Nanobody variants against ribosomal protein uS10

The target is small ribosomal subunit protein uS10 from Caldicellulosiruptor bescii.

Target sequence: MSKAQRMRIKLKSFDYKLLEQSAKKIVETAKNTGAEVSGPVPLPTDREVITIIRAPHKYKDSREQFEIKTHKRLIDIIKPTQKTVDALMRVELPAGVDIEIKLKEV

Starting nanobody, numbered sequentially along the chain: EVQLVESGGGVVQPGGSLRLSCAASGFTIRIYLMAWYRQAAGIERELIASIDILGETRYVDSVKGRFTISRDNSENTMYLQMNSLRAEDTGLYYCARRPILSPSKRYWGQGTLVTVSS

Structure prediction before any mutation:
């Protein structure tokens, strides 16, 4: 049976721009090593709404709402080579971008 | 909490063999580059062997053909089989973890001492 592997990288960030820059850097790095890359594919954005009740004035509704969005991207690197792994070991992503990696067999 | 615990060190005669173990907890070794380093007295810690997330092994020239790195993903444990030991192999052996894409988070074990008596 094939020993071919797929590296699945999920990126998460509160900062849309950092996420896009990081995804692009990963894709370019992998492609430069000759690996086949699928993505980046946007995944559903997680949304959390935080409601804070302000000190009341004379008005009835003194709420404030804050929205926290977690943007997500998915990248698959198909049949990554040693060159690919070595290149990715040198890539440094900014603080604020979370990474989850899974290694899947075909 | 990430922990790496080395074991298997000891005293051995030249030409002998030892097998070191690195038990990992708090993470899955399969998705990291794992490595062995050694530190002899008065010398900086040096990389001697690594195994990457694809299972590819690499060795420095001084241990090639004598040392074998391996891992057991089901036991979350990495090994270093050391054969044909020489006096210059004496030192403190550390296992280490390096992630891809997150270079700032290298973790080390406490080390296990190997003494090759001459």
């Amino acid at each position: 049976m094939s020993k071919a592997q797929r590296m699945r990288i999920k990126l998460k960030s509160f900062d849309y721009k950092l996420l896009e820059q990081s995804a692009k850097k990963i894709v370019e790095t992998a492609k430069n090593t000759g690996a086949e890359v699928s993505g980046p594919v946007p995944l559903p954005t997680d949304r959390e709404v935080i409601t804070i009740i302000r000190a009341p004035h004379k008005y009835k509704d003194s709420r404030e709402q804050f929205e926290i969005k977690t943007h997500k991207r998915l990248i698959d690197i198909i049949k990554p080579t040693q060159k690919t792994v070595d290149a990715l070991m040198r890539v440094e992503l900014p603080a604020g971008v979370d990474i989850e990696i899974k290694l899947k067999e075909v | 909490e990430v922990q790496l615990v080395e074991s298997g060190g000891g005293v051995v005669q030249p030409g002998g063999s030892l097998r070191l173990s690195c038990a990992a907890s708090g993470f899955t070794i399969r998705i990291y580059l794992m490595a062995w380093y050694r530190q002899a007295a008065g010398i900086e810690r040096e990389l001697i062997a690594s195994i990457d997330i694809l299972g590819e092994t690499r060795y420095v020239d001084s241990v090639k053909g004598r040392f074998t790195i391996s891992r057991d993903n089901s036991e979350n444990t990495m090994y270093l089989q050391m054969n044909s030991l020489r006096a210059e192999d004496t030192g403190l052996y550390y296992c280490a973890r390096r992630p891809i894409l997150s270079p700032s988070k290298r973790y080390w074990g406490q080390g296990t001492l190997v003494t090759v008596s001459s």

All structures and outcomes here are computed, and none has been tested by experiment.

1. D52->E, in the binder's CDR2, makes the modelled interaction weaker than in the starting design, which remains the current lead. D52 only grazes target Q82 and V85, and the variant has no reliable pose. Since the charge is unchanged, the extra length may be the difficulty.

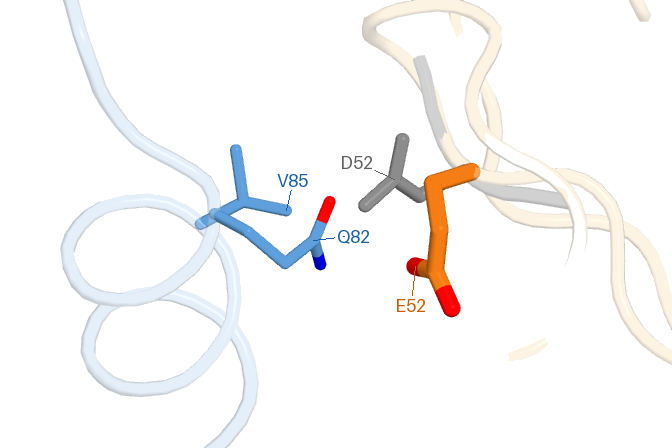
D52->E beside target Q82 and V85, with the old side chain gray, the new one orange and target residues blue. In every panel, a dashed line is a polar contact in that particular model; some don't hold up in repeat predictions, and the text doesn't count them.

2. D52->Q with P103->N in CDR3 is predicted to impair binding. In the current lead, D52 brushes target Q82 and V85, and P103 rests against target E92. The variant cannot be placed with confidence, and either edit could be responsible.

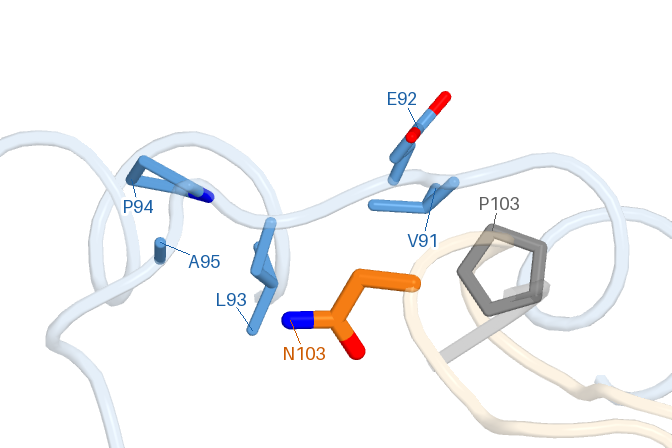
P103->N, overlaid on the earlier pose, beside target V91 through A95.

3. With E56->L in CDR2, the modelled interaction gets weaker. Leucine lies against target Q82 as glutamate does, and binder I53 gains a contact with target L103. These contacts do not explain the decline, though a polar side chain may better suit the glutamine.

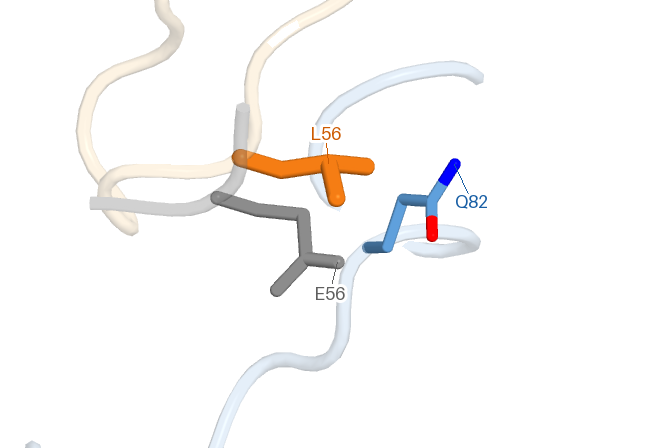
E56->L next to target Q82.

4. L101->V in CDR3 is predicted to impair binding greatly. L101 nestles among target I9, I26, L88, V91, L93 and I99, and forms a backbone hydrogen bond with L88. The variant has no dependable pose; the shorter, beta-branched valine probably cannot fill this hydrophobic pocket.

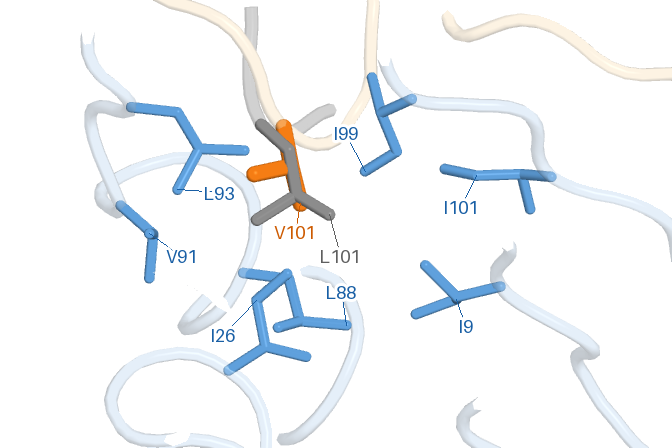
L101->V among target I9, I26, L88, V91, L93 and I99.

5. The modelled interaction gets much weaker with I53->A in CDR2. I53 leans on target M7, while the alanine variant's placement is uncertain. Trimming the side chain to a methyl group likely removes useful nonpolar contact with the methionine.

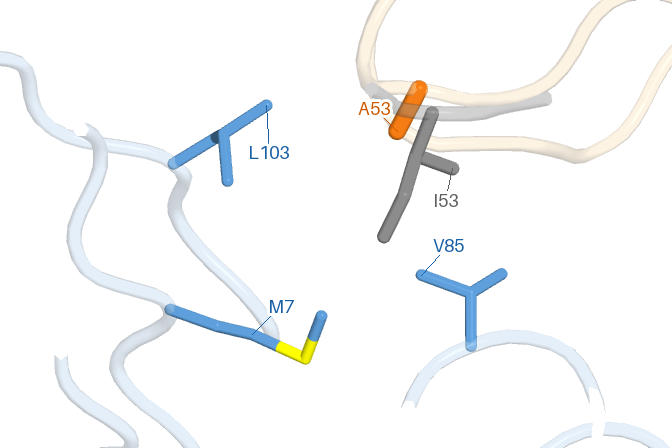
I53->A, overlaid on the earlier pose, near target M7, V85 and L103.

6. I53->L is predicted to impair binding, though less severely than alanine. No trustworthy pose shows whether the contact with target M7 survives. Together, the two variants suggest that both bulk and branching matter here.

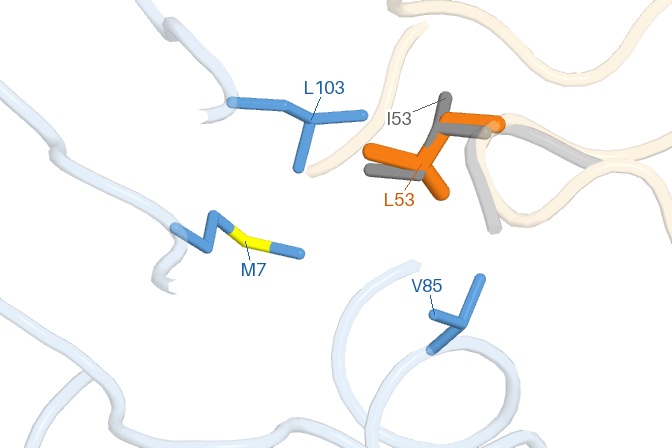
I53->L near target M7, V85 and L103.

7. Combining L54->H in CDR2 with S102->M in CDR3 makes the modelled interaction far weaker. L54 covers target P80, T81 and V85, whereas S102 just reaches target V91 and I99. Polar histidine may suit leucine's patch poorly, but the pose is unresolved and the edits' effects cannot be separated.

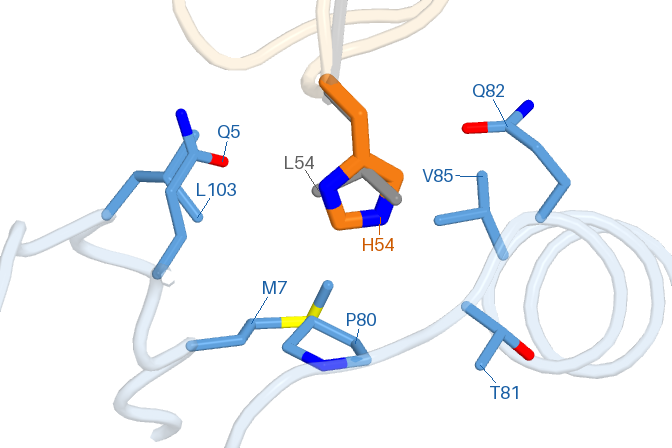
L54->H, overlaid on the earlier pose, by target P80, T81, Q82 and V85.

8. P103->Y is predicted to impair binding sharply. Proline sits against target E92, and the tyrosine variant finds no convincing pose. Proline's ring may hold CDR3 in shape, or the aromatic side chain may be hard to accommodate.

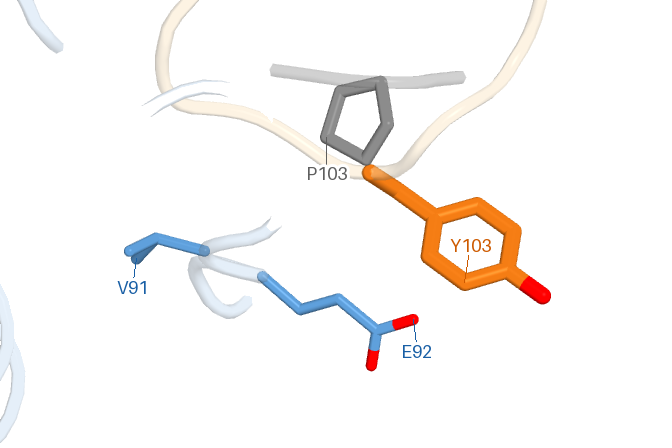
P103->Y beside target V91 and E92.

9. With R30->L in CDR1 and L54->E, the modelled interaction gets much weaker. R30 only skims target Q5 and L103, while L54 lies on target P80, T81 and V85. The new contacts are uncertain. A charge on that largely nonpolar patch could be costly, although neither edit is tested alone.

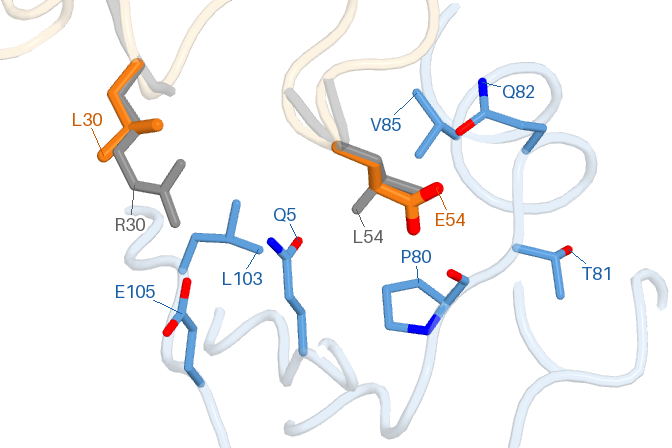
R30->L and L54->E, overlaid on the earlier pose, near target Q5, P80, T81, V85 and L103.

10. S102->R is predicted to improve binding, and this variant becomes the current lead. Serine scarcely meets target V91 and I99, whereas arginine lies against I99 and hydrogen-bonds to the backbone of target L93, P94 and V97. Its reach and multiple donors appear well matched to this loop's carbonyls. Binder I53 also gains contact with target L103, and binder S104 adds a backbone hydrogen bond to target E92.

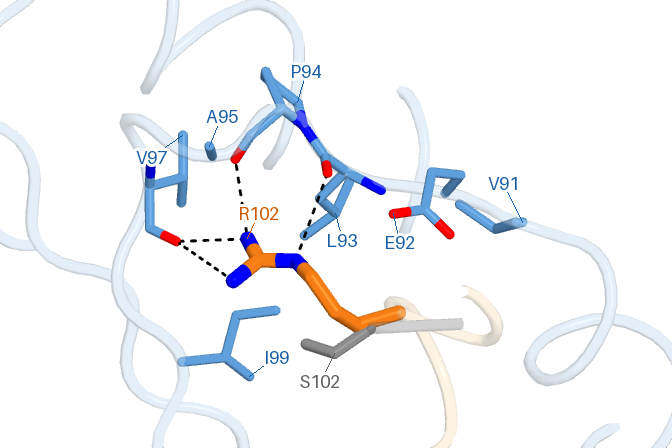
S102->R with target L93, P94, V97 and I99.

11. R58->Y in CDR2 leaves the modelled interaction far weaker than in the current lead. R58 contacts target Q82 and forms a salt bridge with target D86. Neutral tyrosine cannot keep that charge pair, which may be why the variant lacks a reliable pose.

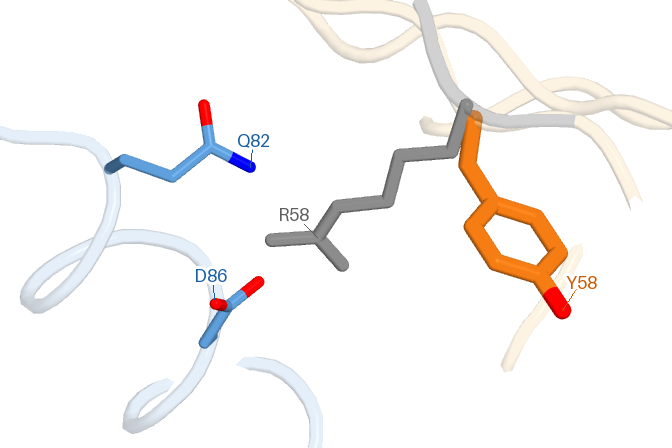
R58->Y, overlaid on the earlier pose, near target Q82 and D86.

12. P103->I is predicted to impair binding. Isoleucine keeps proline's contact with target E92, adds a backbone hydrogen bond to it and reaches target R90. The added contacts do not account for the result; losing proline's backbone restraint may outweigh them.

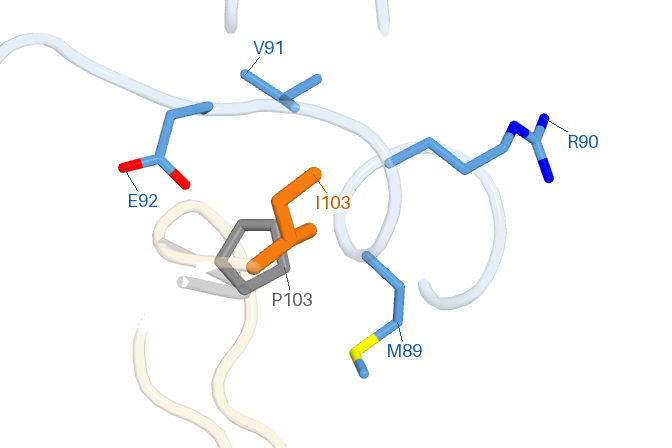
P103->I beside target M89 through E92.

13. The modelled interaction gets much weaker when I100->P accompanies L101->G. Binder I100 normally meets target M7, L88, M89 and I101, while L101 fills its pocket and now pairs with the backbone of both target L88 and L93. The variant's placement is unclear. Together the edits remove much hydrophobic bulk and probably distort CDR3.

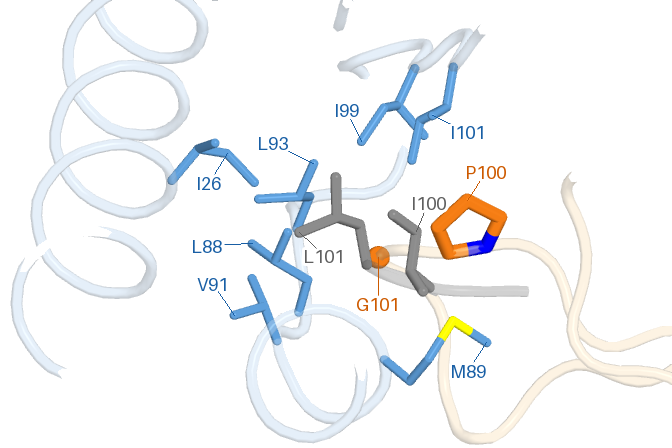
I100->P and L101->G among target I26, L88, M89, V91, L93 and I101.

14. P103->L is predicted to impair binding severely. Proline's contact with target E92 gives way to an uncertain pose. As with tyrosine and isoleucine, lost rigidity is a plausible cause, though the contacts do not show why leucine fares worse than isoleucine.

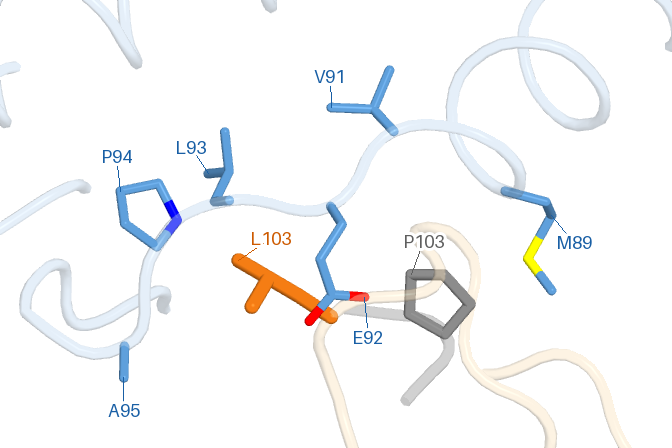
P103->L, overlaid on the earlier pose, near target M89, V91 and E92.

15. Pairing E56->K with L101->H makes the modelled interaction far weaker. One edit reverses the charge beside target Q82, and the other puts a polar ring where leucine meets target I26, L88 and V91. No dependable pose emerges. The pocket's sensitivity to valine makes histidine a suspect, but lysine may contribute.

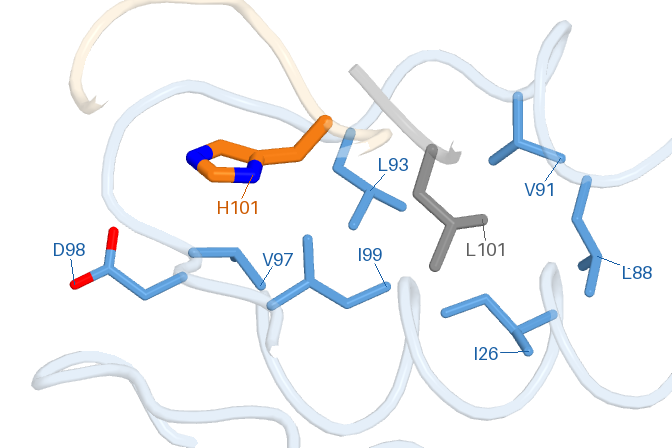
L101->H among target I26, L88, V91, L93 and I99.

16. E56->S together with R98->G in CDR3 is predicted to impair binding greatly. E56 touches target Q82 and R98 lies against target M89, but the variant's contacts cannot be assigned. Glycine removes a long side chain and may loosen the loop, although this pair does not isolate its effect.

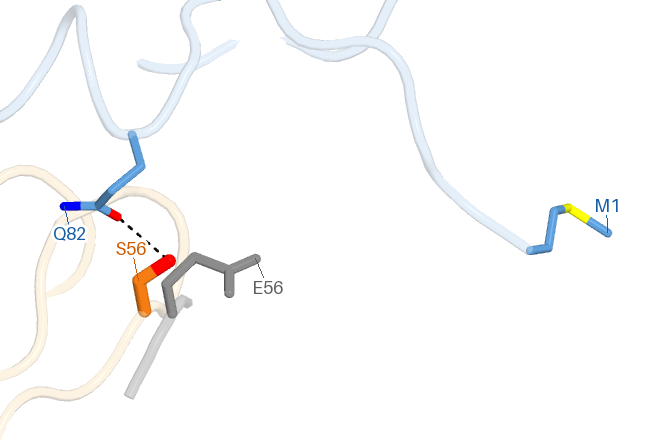
E56->S with target M1 and Q82.

17. With P99->M in CDR3, the modelled interaction gets much stronger, and the edit joins S102->R in the current lead. Proline only brushes target M89, whereas methionine settles against target I99 and I101. Its flexible, nonpolar side chain seems to extend the hydrophobic interface onto this strand. Binder R30 also gains contact with target L103.

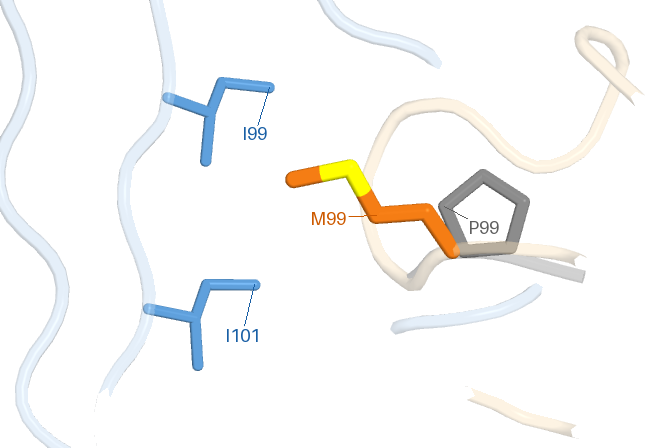
P99->M beside target I99 and I101.

18. D52->L with R102->N is predicted to impair binding heavily. In the current lead, D52 rests on target V85 close to the like-charged D86, and R102 bonds to the backbone of target L93, P94 and V97. The variant has no credible pose. Asparagine is probably too short to keep those bonds, and leucine may bring its own cost despite removing the charge repulsion.

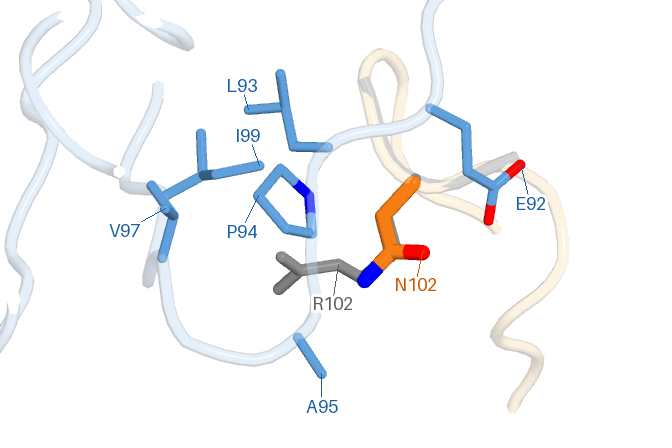
R102->N near target L93, P94, V97 and I99.

19. E56->S with R106->I in CDR3 makes the modelled interaction stronger, and both edits enter the current lead. Serine keeps the contact with target Q82, neither residue at binder position 106 touches the target steadily, and binder I31 loses a contact with target L103. The contacts leave the gain unexplained, and neither edit can take sole credit. Serine's presence here does suggest that R98->G is the larger problem in variant 16.

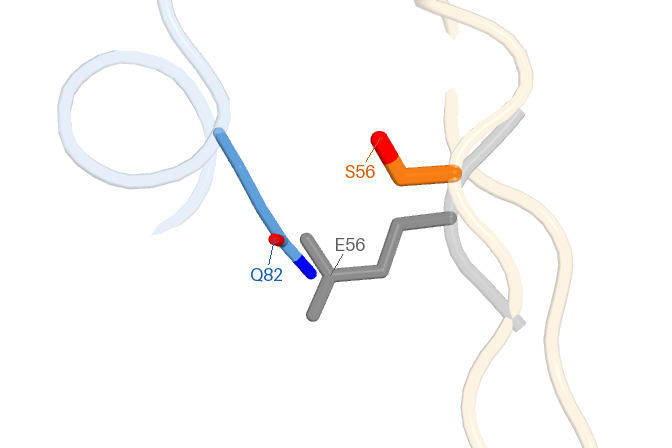
E56->S next to target Q82.

The best design overall is variant 19, which carries E56->S, P99->M, S102->R and R106->I. It has a confidently modelled interface and is predicted to bind far better than the starting nanobody.

Final sequence: EVQLVESGGGVVQPGGSLRLSCAASGFTIRIYLMAWYRQAAGIERELIASIDILGSTRYVDSVKGRFTISRDNSENTMYLQMNSLRAEDTGLYYCARRMILRPSKIYWGQGTLVTVSS

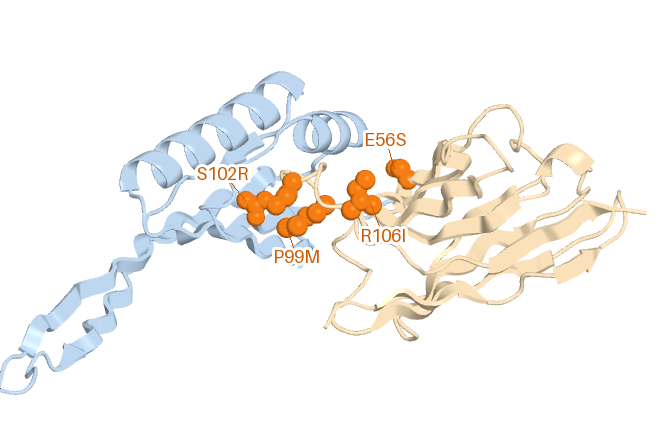
The final complex, with the target pale blue, the binder pale orange and side chains that differ from the start as orange spheres.

Against this target, the predictions favor a hydrophobic stretch in CDR3. Binder L101 fills the pocket lined by target I9, I26, L88, V91, L93 and I99, with I100 and M99 covering the adjoining nonpolar surface. Around that core, they favor a long hydrogen-bond donor, R102, for the target's loop backbone, a rigid proline at 103, and probably the long side chain of R98 against target M89.

In CDR2, the predictions favor isoleucine at 53 against target M7 and arginine at 58 opposite target D86. Short aspartate is preferred to glutamate at 52, and polar serine or glutamate suits 56. Nonpolar leucine appears to suit 54, though that evidence comes only from paired edits.

The changes to avoid, as modelled, are shrinking or reshaping binder I53 and L101, replacing P103 and giving up the R58 salt bridge. The clearest predicted gains come from longer side chains at binder positions 99 and 102, where the starting residues hardly reach the target.